# Mutating a minibinder against FtsE

The target was the cell division ATP-binding protein FtsE from Pseudomonadota.

Target sequence: MDGTMVRFHNVSLRYATGFEALHNISFHIKPGQFIFLTGHSGAGKTSILKLIYQAETPSEGAILLNNRNIEHLPHKQLPALRRGIGVIFQDYKLLYDRTVYENVALAMEVAGQPTDKIEIQVERTLEYVGLKERMFHNPIALSGGEQQRVAIARAIVNRPPLVIADEPTGNLDKAMGQRIMGLFQSLHQQGTTIIVVTHDVEMAQQMGHPIIIMEDGQILTTLEGRP

Starting binder sequence: MKSFEELLRELQDEVSMLYNDMLLDDDPEDIREAERLIEEILRFFRRNADGKEDLELVEEIYRLEGIYRRIIKHVRPERRRRR

In silico complex, binder last:
């Protein structure tokens, strides 16, 4: 809560092949922080995100999410914990046989929200990301930047305290990438904890938030952000 | 014996897990396990409901079943999927 949104304590991750993707990783992200996670391809960045959203289980060490140690969390409590995490992917992961509205509404539907609240909140969220007029279009008709804004709307419609993004601008030109980062900055200013994985170190430095730099499954250094 | 309110809570949790597995993990075994648990809950409800239950509770169970059916069509190989 006050102290921890994400904490890794001596976390290692080994795949069945024997490859160790992460070597004794420790770091701490407080509620309300905006953190960049950088490094070249293969540095372990995606593995860290997978551990945060629980697509992987650590081979050693412990992870806390929102002050809860997830290693011993009963399985039936996991859905509630995961509902507090909005996730954005480089490849959008949209449902292309559904409209923009339906993609965003589904996140609220699975969270158990009432139908009348869903309609209002989805429209507001799509307006926030600038897609209200595309609401009933199929995502296949949208540009990559528009598709990523649908994915952001989907991730934030339930107002999660934590948003994580994996290379959210990797498929976008510079101008649209800056617009997407502006949305993350706006969310951060509203109190949301933001973690962005990117290989674009110059952009990360220009935004002034702390940067964790990874190399070969280890944290190489952490750059402090501007006050 | 579980109450239907407890079944609704379990159904909600498992549908949420399936949605997250669709987005986050694509592991077919996790998807099959979620499907198995959801089908067990729905079968139990169908066998034990006698028409006297709270209408809002029943409507919510069917709403969640509808959501489940939509999600599972996207993650099973019998239908084309886009990701």
């Amino acid at each position: 809560m006050d102290g921890t949104m994400v904490r890794f304590h001596n976390v290692s991750l080994r795949y069945a092949t024997g490859f160790e993707a992460l070597h004794n990783i420790s770091f701490h992200i407080k509620p309300g922080q905006f953190i960049f996670l950088t490094g070249h391809s293969g540095a372990g960045k995606t593995s860290i995100l997978k551990l945060i959203y629980q697509a992987e289980t650590p081979s050693e060490g412990a992870i806390l999410l929102n002050n809860r140690n997830i290693e011993h969390l009963p399985h039936k409590q996991l859905p509630a914990l995961r509902r507090g995490i909005g996730v954005i992917f480089q490849d959008y992961k949209l449902l292309y046989d559904r409209t923009v509205y339906e993609n965003v509404a589904l996140a609220m539907e699975v969270a158990g929200q009432p139908t009348d609240k869903i309609e209002i909140q989805v429209e507001r969220t799509l307006e926030y990301v600038g897609l209200k007029e595309r609401m009933f279009h199929n995502p296949i008709a949208l540009s990559g930047g528009e598709q990523q804004r649908v994915a952001i709307a989907r991730a934030i419609v339930n107002r999660p305290p934590l948003v994580i993004a994996d290379e959210p601008t990797g498929n976008l030109d510079k101008a649209m990438g800056q617009r997407i980062m502006g949305l993350f900055q706006s969310l951060h200013q509203q109190g949301t904890t933001i973690i962005v994985v990117t290989h674009d170190v110059e952009m990360a430095q220009q935004m002034g938030h702390p940067i964790i730099i990874m190399e070969d499954g280890q944290i190489l250094t952490t750059l402090e952000g501007r006050p | 014996m579980k109450s239907f309110e407890e079944l609704l809570r379990e159904l909600q949790d498992e549908v949420s897990m399936l949605y997250n597995d669709m987005l986050l993990d694509d592991d077919p075994e996790d998807i099959r396990e979620a499907e198995r648990l959801i089908e067990e809950i729905l079968r139990f409800f169908r066998r034990n409901a006698d028409g006297k239950e709270d209408l809002e509770l029943v409507e919510e169970i069917y709403r969640l079943e509808g959501i489940y059916r939509r999600i599972i069509k996207h993650v099973r190989p019998e239908r084309r999927r886009r990701r």

All structures and outcomes described here were predicted by computation, and none was measured.

## Mutant 1

Binder Gln12 to Arg and Ile67 to Tyr lowered predicted affinity relative to the starting design. Gln12 had hydrogen-bonded to the backbone of target Val110, whereas Arg12 only grazed Val110 and Gly112. Tyr67 kept the packing against target Glu109 and added Leu106, but binder Asp13 lost its salt bridge to target Arg83. The lost polar contacts may have outweighed the gains.

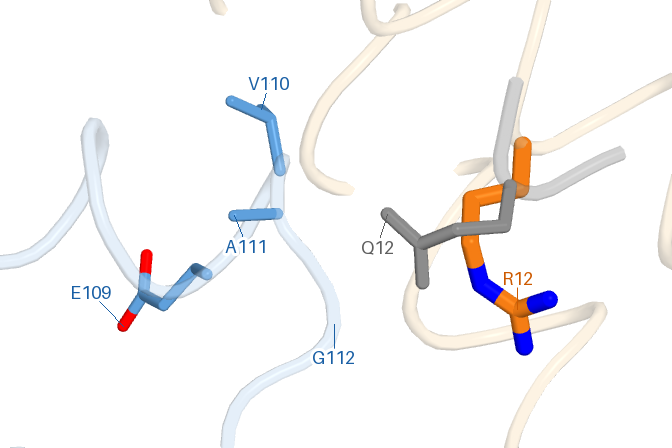
Binder Gln12 to Arg, with the old side chain in gray, the new one in orange and target Glu109 through Gly112 in blue. Here and below, any dashes link polar atoms that lie close in one sampled model; a bond that most other predictions lack is treated as absent in the text.

## Mutant 2

With Leu24 to Gln and Arg63 to Tyr, the binder ranked about level with the start. Leu24 had rested against target Tyr53, Val87 and Phe89, while Gln24 met Tyr53 and Ala55. Tyr63 turned a faint contact with target Glu109 into packing and a hydrogen bond. These changes may have offset each other, and neither was kept.

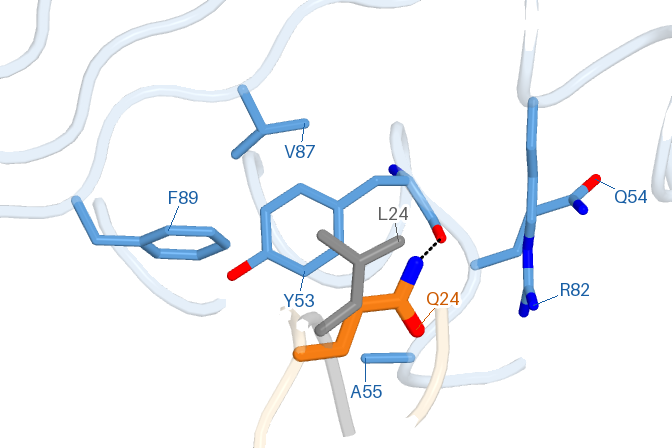
Binder Leu24 to Gln, with target Tyr53, Ala55, Val87 and Phe89.

## Mutant 3

Binder Leu23 to Tyr, Asp25 to His and Asp26 to Glu left predicted binding essentially unchanged. Tyr23 lay against target Phe89, Lys93 and Arg154, which leucine had scarcely reached. In the adjoining loop, His25 gained a hydrogen bond to target Lys93 and Glu26 a salt bridge to target Arg82. Binder Asp13 lost its bridge to target Arg83, and the starting design stayed in place.

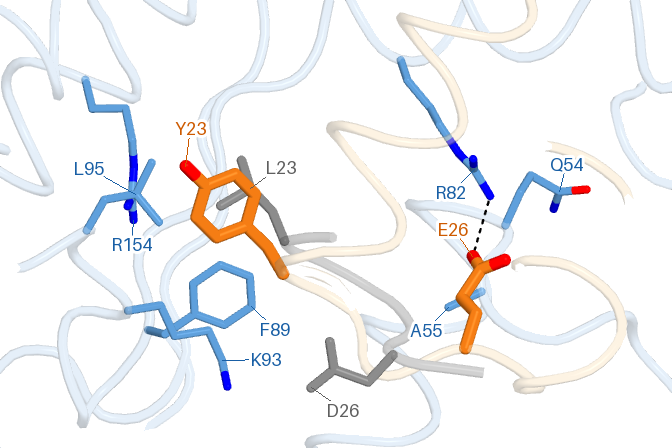
Binder Leu23 to Tyr and Asp26 to Glu, with target Arg82, Phe89, Lys93 and Arg154.

## Mutant 4

Binder Leu24 to Asp and Pro77 to Phe brought a predicted gain. On the first helix, Asp24 gave up target Val87 and Phe89, stayed against Tyr53 and took over the salt bridge to target Arg82 from binder Asp21. On the third helix, Phe77 packed against target Asp97, where proline had made no lasting contact. Removing proline may also have steadied that helix. Either mutation could have been responsible, and both were carried forward in the best design so far.

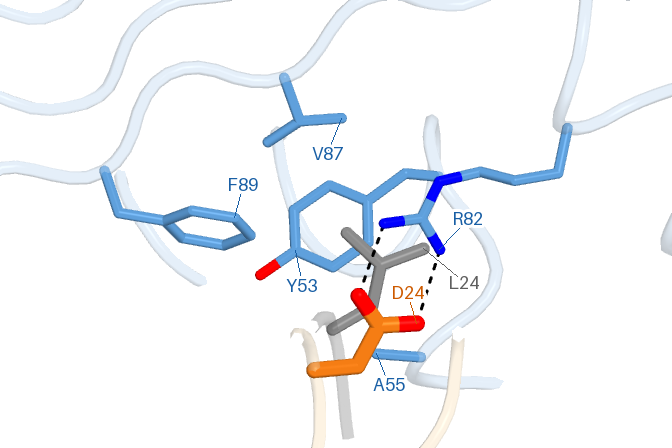
Binder Leu24 to Asp, with target Tyr53, Arg82, Val87 and Phe89.

## Mutant 5

Adding Leu37 to Arg and Arg83 to Gln to the best design so far made no appreciable difference to predicted affinity. Neither binder position, one in the second helix and one at the C-terminus, held a contact with the target before or after. The pair was set aside.

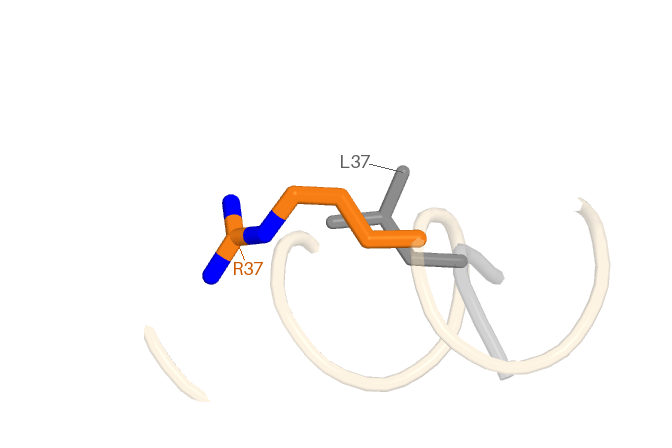
Binder Leu37 to Arg, with no target residue near enough to be drawn.

## Mutant 6

Predicted binding was much weaker with binder Leu23 to Phe and Asp24 to Gly. Phe23 settled against target Phe89, Lys93 and Arg154, but Gly24 lost both the Tyr53 packing and the Arg82 salt bridge. Binder His74 and Phe77 also stopped packing against target Asp97. Glycine tends to destabilize helices, which may have added to the cost.

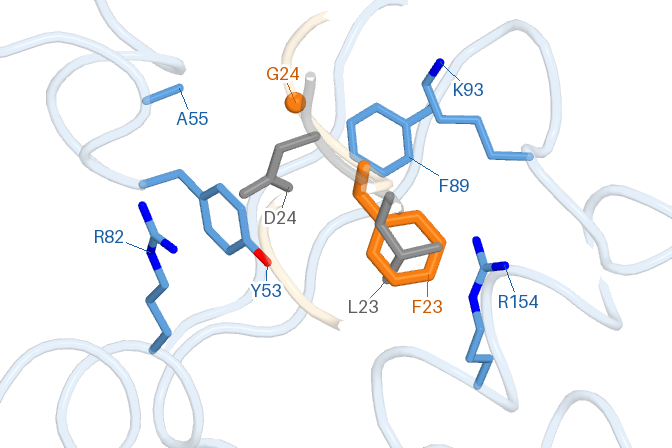
Binder Leu23 to Phe and Asp24 to Gly, with target Tyr53, Arg82, Phe89, Lys93 and Arg154.

## Mutant 7

Binder Tyr19 to Trp and His74 to Arg ranked far below the best design so far. Tyr19 had sat on the hydrophobic target residues Leu106, Ala107 and Val110. His74 had packed against target Leu95 and Asp97 and hydrogen-bonded to the latter. The mutant could not be placed reliably on the target, so its contacts offered no explanation, and neither mutation could be singled out.

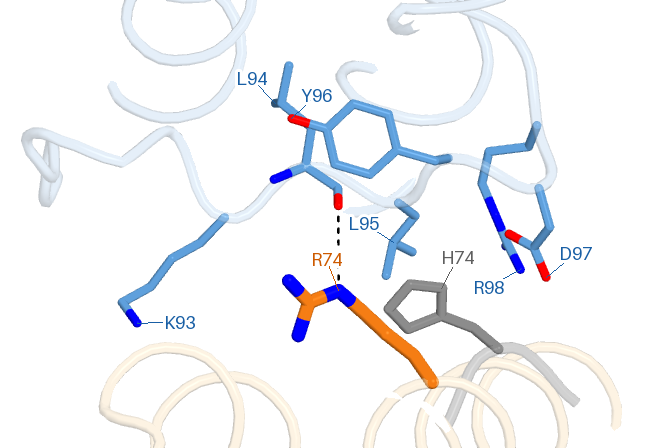
Binder His74 to Arg, with target Lys93 through Arg98.

## Mutant 8

Binder Asp24 to Lys and Arg63 to Ile were expected to reduce affinity sharply. Lys24 still touched target Tyr53 but could not pair with Arg82. Ile63 lost the hydrogen bond that arginine had made to the backbone of target Glu109. Binder Ser16, Met17 and Asn20 also lost contacts, suggesting a wider disturbance along the first helix.

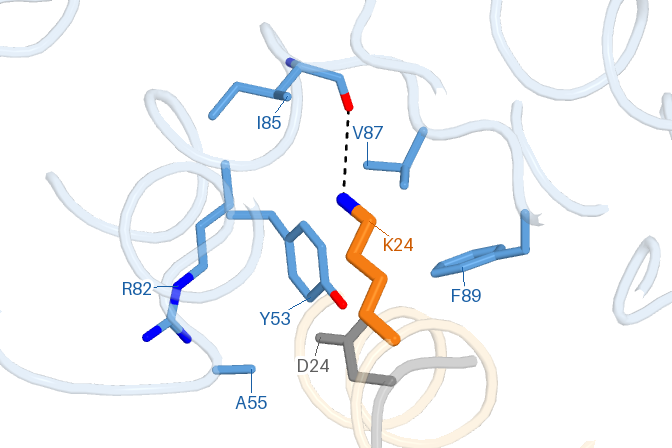
Binder Asp24 to Lys, with target Tyr53, Ala55, Arg82 and Phe89.

## Mutant 9

After binder Asp24 to Glu and Arg63 to His, predicted affinity stayed about the same. Glu24 preserved the contacts with target Tyr53 and Arg82 and also reached Phe89, so the site appeared to accept a longer acid. His63 merely brushed target Thr115, suggesting that the hydrogen bond from position 63 to target Glu109 was dispensable here. Neither mutation was retained.

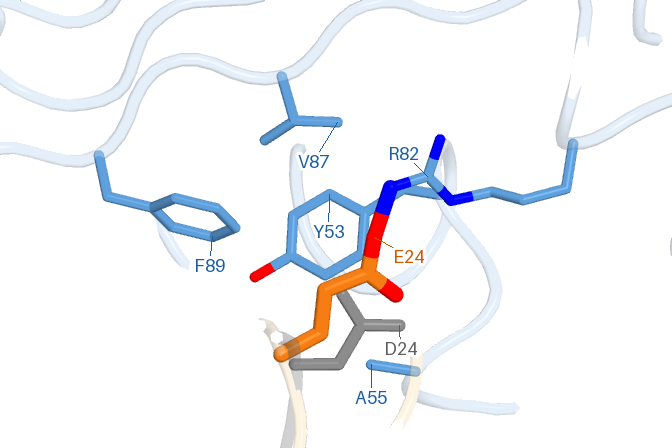
Binder Asp24 to Glu, with target Tyr53, Arg82 and Phe89.

## Mutant 10

Binder Tyr19 to Trp, combined with the reversion Asp24 to Leu, gave a large predicted loss. Trp19 kept target Leu106, Ala107 and Val110 and added Arg154. Leu24 packed against target Tyr53 and Val87, and the bridge to target Arg82 returned to binder Asp21. Meanwhile, binder His74 and Phe77 let go of target Asp97. Both mutants containing Trp19 had fared badly, hinting that the larger ring altered how the binder sat, though it was never tested alone.

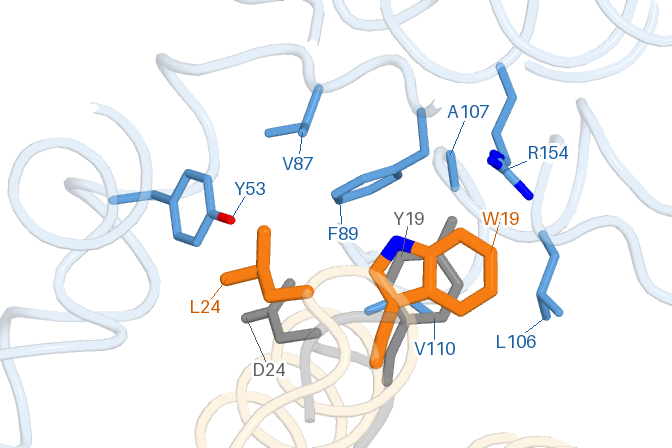
Binder Tyr19 to Trp and Asp24 to Leu, with target Tyr53, Val87, Leu106, Val110 and Arg154.

## Mutant 11

Binder Leu37 to Arg, Tyr62 to Glu and Arg70 to Lys raised predicted affinity. Like the arginine before it, Lys70 made a backbone hydrogen bond to target Arg98 and a salt bridge to target Glu109. Positions 37 and 62 had no stable target contact in either form. Binder Ile67 gained packing against target Val110, while binder Ser16 lost its hydrogen bond to that residue's backbone. These small shifts did not explain the gain. All three mutations were carried forward in the best design so far.

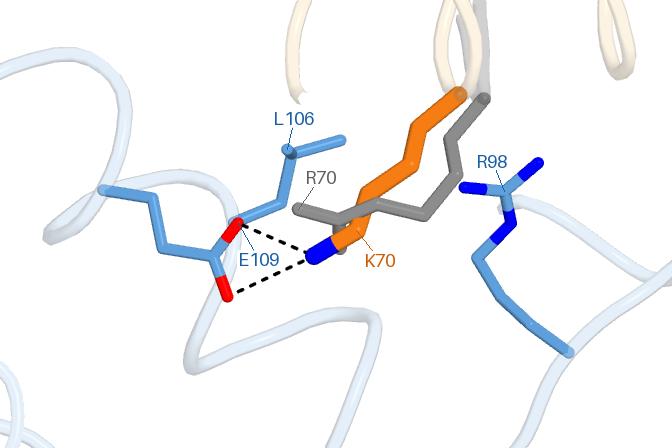
Binder Arg70 to Lys, with target Arg98, Leu106 and Glu109.

## Mutant 12

Binder Asp54 to Pro and Lys73 to Glu ranked alongside the best design so far. Position 54 lay in a loop and engaged the target in neither form. Lys73 had only skimmed target Asp97, whereas Glu73 formed a salt bridge with target Arg98. Exposed charge pairs often add little, which may have been true here. Both mutations were dropped.

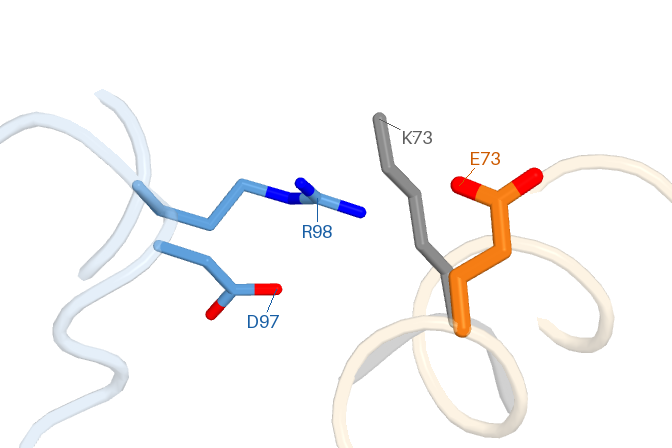
Binder Lys73 to Glu, with target Asp97 and Arg98.

## Mutant 13

With binder Asn20 to Met and Leu23 to Val, predicted binding was weaker. Met20 extended its packing from target Arg82 to Arg83, and Val23 remained as marginal to the interface as leucine. However, binder Ser16 slipped off target Pro79, and binder Met17 off target His75. The longer methionine or the poor helix former valine may have unsettled the first helix.

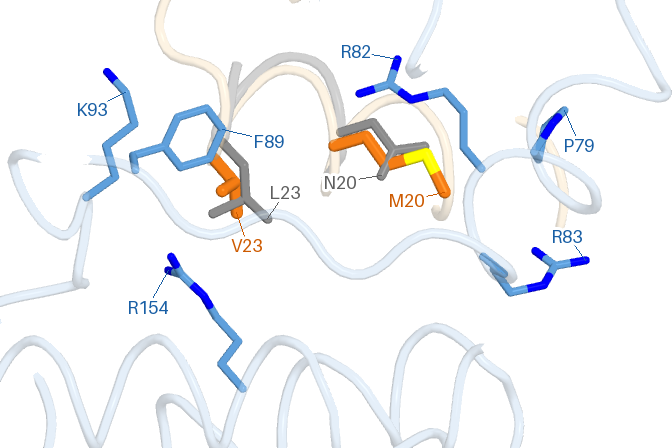
Binder Asn20 to Met and Leu23 to Val, with target Pro79, Arg82, Arg83 and Phe89.

## Mutant 14

Binder Asp24 to Arg, Ile67 to Ala and Phe77 to Met produced neither a predicted gain nor a loss, and were not kept. Ala67 still met target Glu109 and Val110, and Met77 still met target Asp97. Arg24 stayed against target Tyr53 but put a positive charge beside Arg82 in place of the salt bridge. New contacts, including a bridge from binder Asp13 to target Arg83, may have compensated. Charge reversal at position 24 therefore seemed insufficient to explain mutant 8.

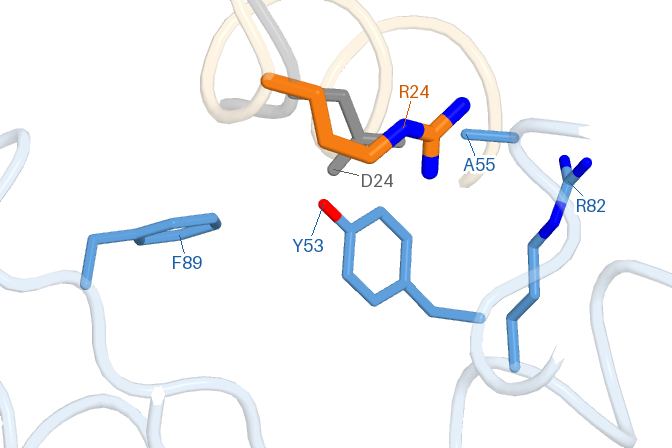
Binder Asp24 to Arg, with target Tyr53, Ala55, Arg82 and Phe89.

## Mutant 15

Binder Asp13 to Leu, Leu23 to Glu and Lys70 to Ile made predicted affinity much lower. Leu13 packed more fully against target Lys76 and Pro79, and Glu23 gained salt bridges to target Arg82 and Arg154. Ile70, however, only leaned on target Arg98, losing the hydrogen bond there and the bridge to Glu109. Binder His74 also parted from target Asp97, and binder Tyr19 from target Ala107. These losses plausibly outweighed the additions.

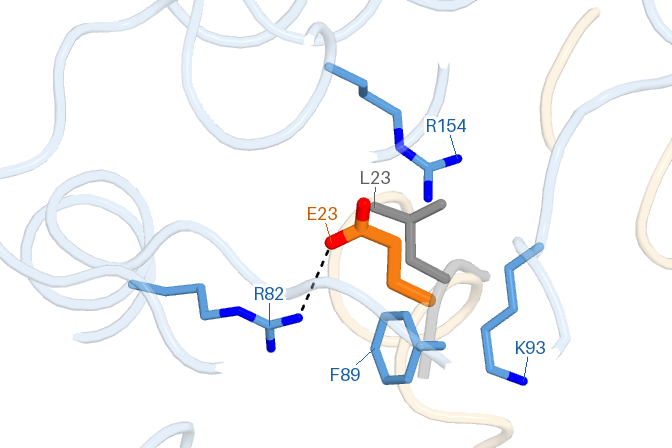
Binder Leu23 to Glu, with target Arg82, Phe89, Lys93 and Arg154.

## Mutant 16

Binder Asp13 to Tyr, Arg63 to Thr and Lys70 to His were expected to reduce affinity greatly. Tyr13 gained contacts with target His75, Lys76 and Pro79, while Thr63 lost the hydrogen bond to target Glu109. His70 hydrogen-bonded to target Asp97 and Arg98 but no longer paired with Glu109, and binder His74 lost its own hydrogen bond to Asp97. Histidine, being shorter and mostly neutral, was probably a poor stand-in for lysine.

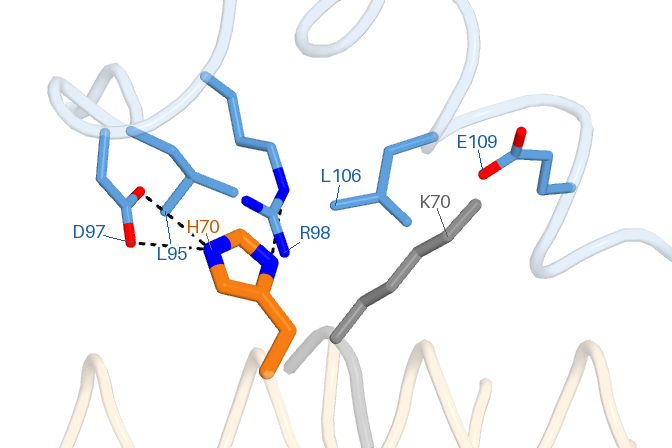
Binder Lys70 to His, with target Leu95, Asp97, Arg98 and Glu109.

## The final design and what the predictions favored

Mutant 11 was the best design overall and ranked far higher than the start. It carried Leu24 to Asp, Leu37 to Arg, Tyr62 to Glu, Arg70 to Lys and Pro77 to Phe, and its interface was predicted with confidence.

Final binder sequence: MKSFEELLRELQDEVSMLYNDMLDDDDPEDIREAERRIEEILRFFRRNADGKEDLELVEEIERLEGIYRKIIKHVRFERRRRR

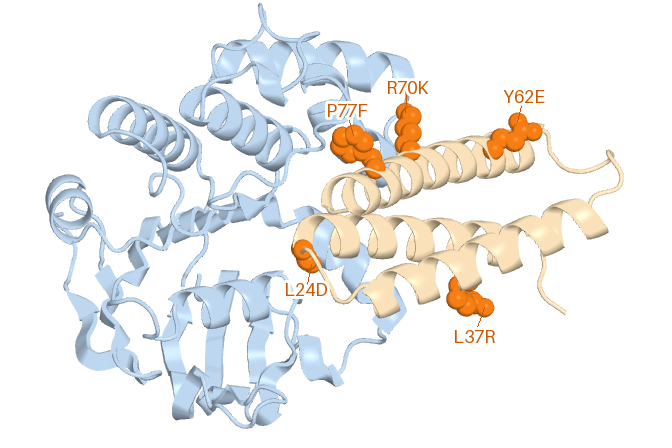
The final complex, with the target in pale blue, the binder in pale orange and side chains that differ from the start as orange spheres.

On the binder's first helix, the predictions favored keeping Tyr19 on the target's hydrophobic Leu106, Ala107 and Val110. An acid at position 24, either Asp or Glu, suited target Tyr53 and Arg82, although Arg was tolerated in one combination. Binder Ser16, Met17 and Asn20 covered the target surface around Pro79, Arg82 and Arg83, while binder Met22 met target Leu95 and binder Asp25 paired with target Lys93.

On the third helix, they favored a long, positive side chain at position 70, Lys or Arg, to pair with target Glu109, and histidine at 74 against target Leu95 and Asp97. Nonpolar residues at binder positions 67 and 77 completed this face, with some freedom in size.

The changes to avoid, each seen only alongside other mutations, were Trp at binder position 19, Gly, Lys or a return to Leu at 24, and loss of the positive charge at 70. Weakened contact between binder His74 and target Asp97 repeatedly accompanied large predicted losses, and no mutant that added contacts by changing position 13 or 23 ranked higher.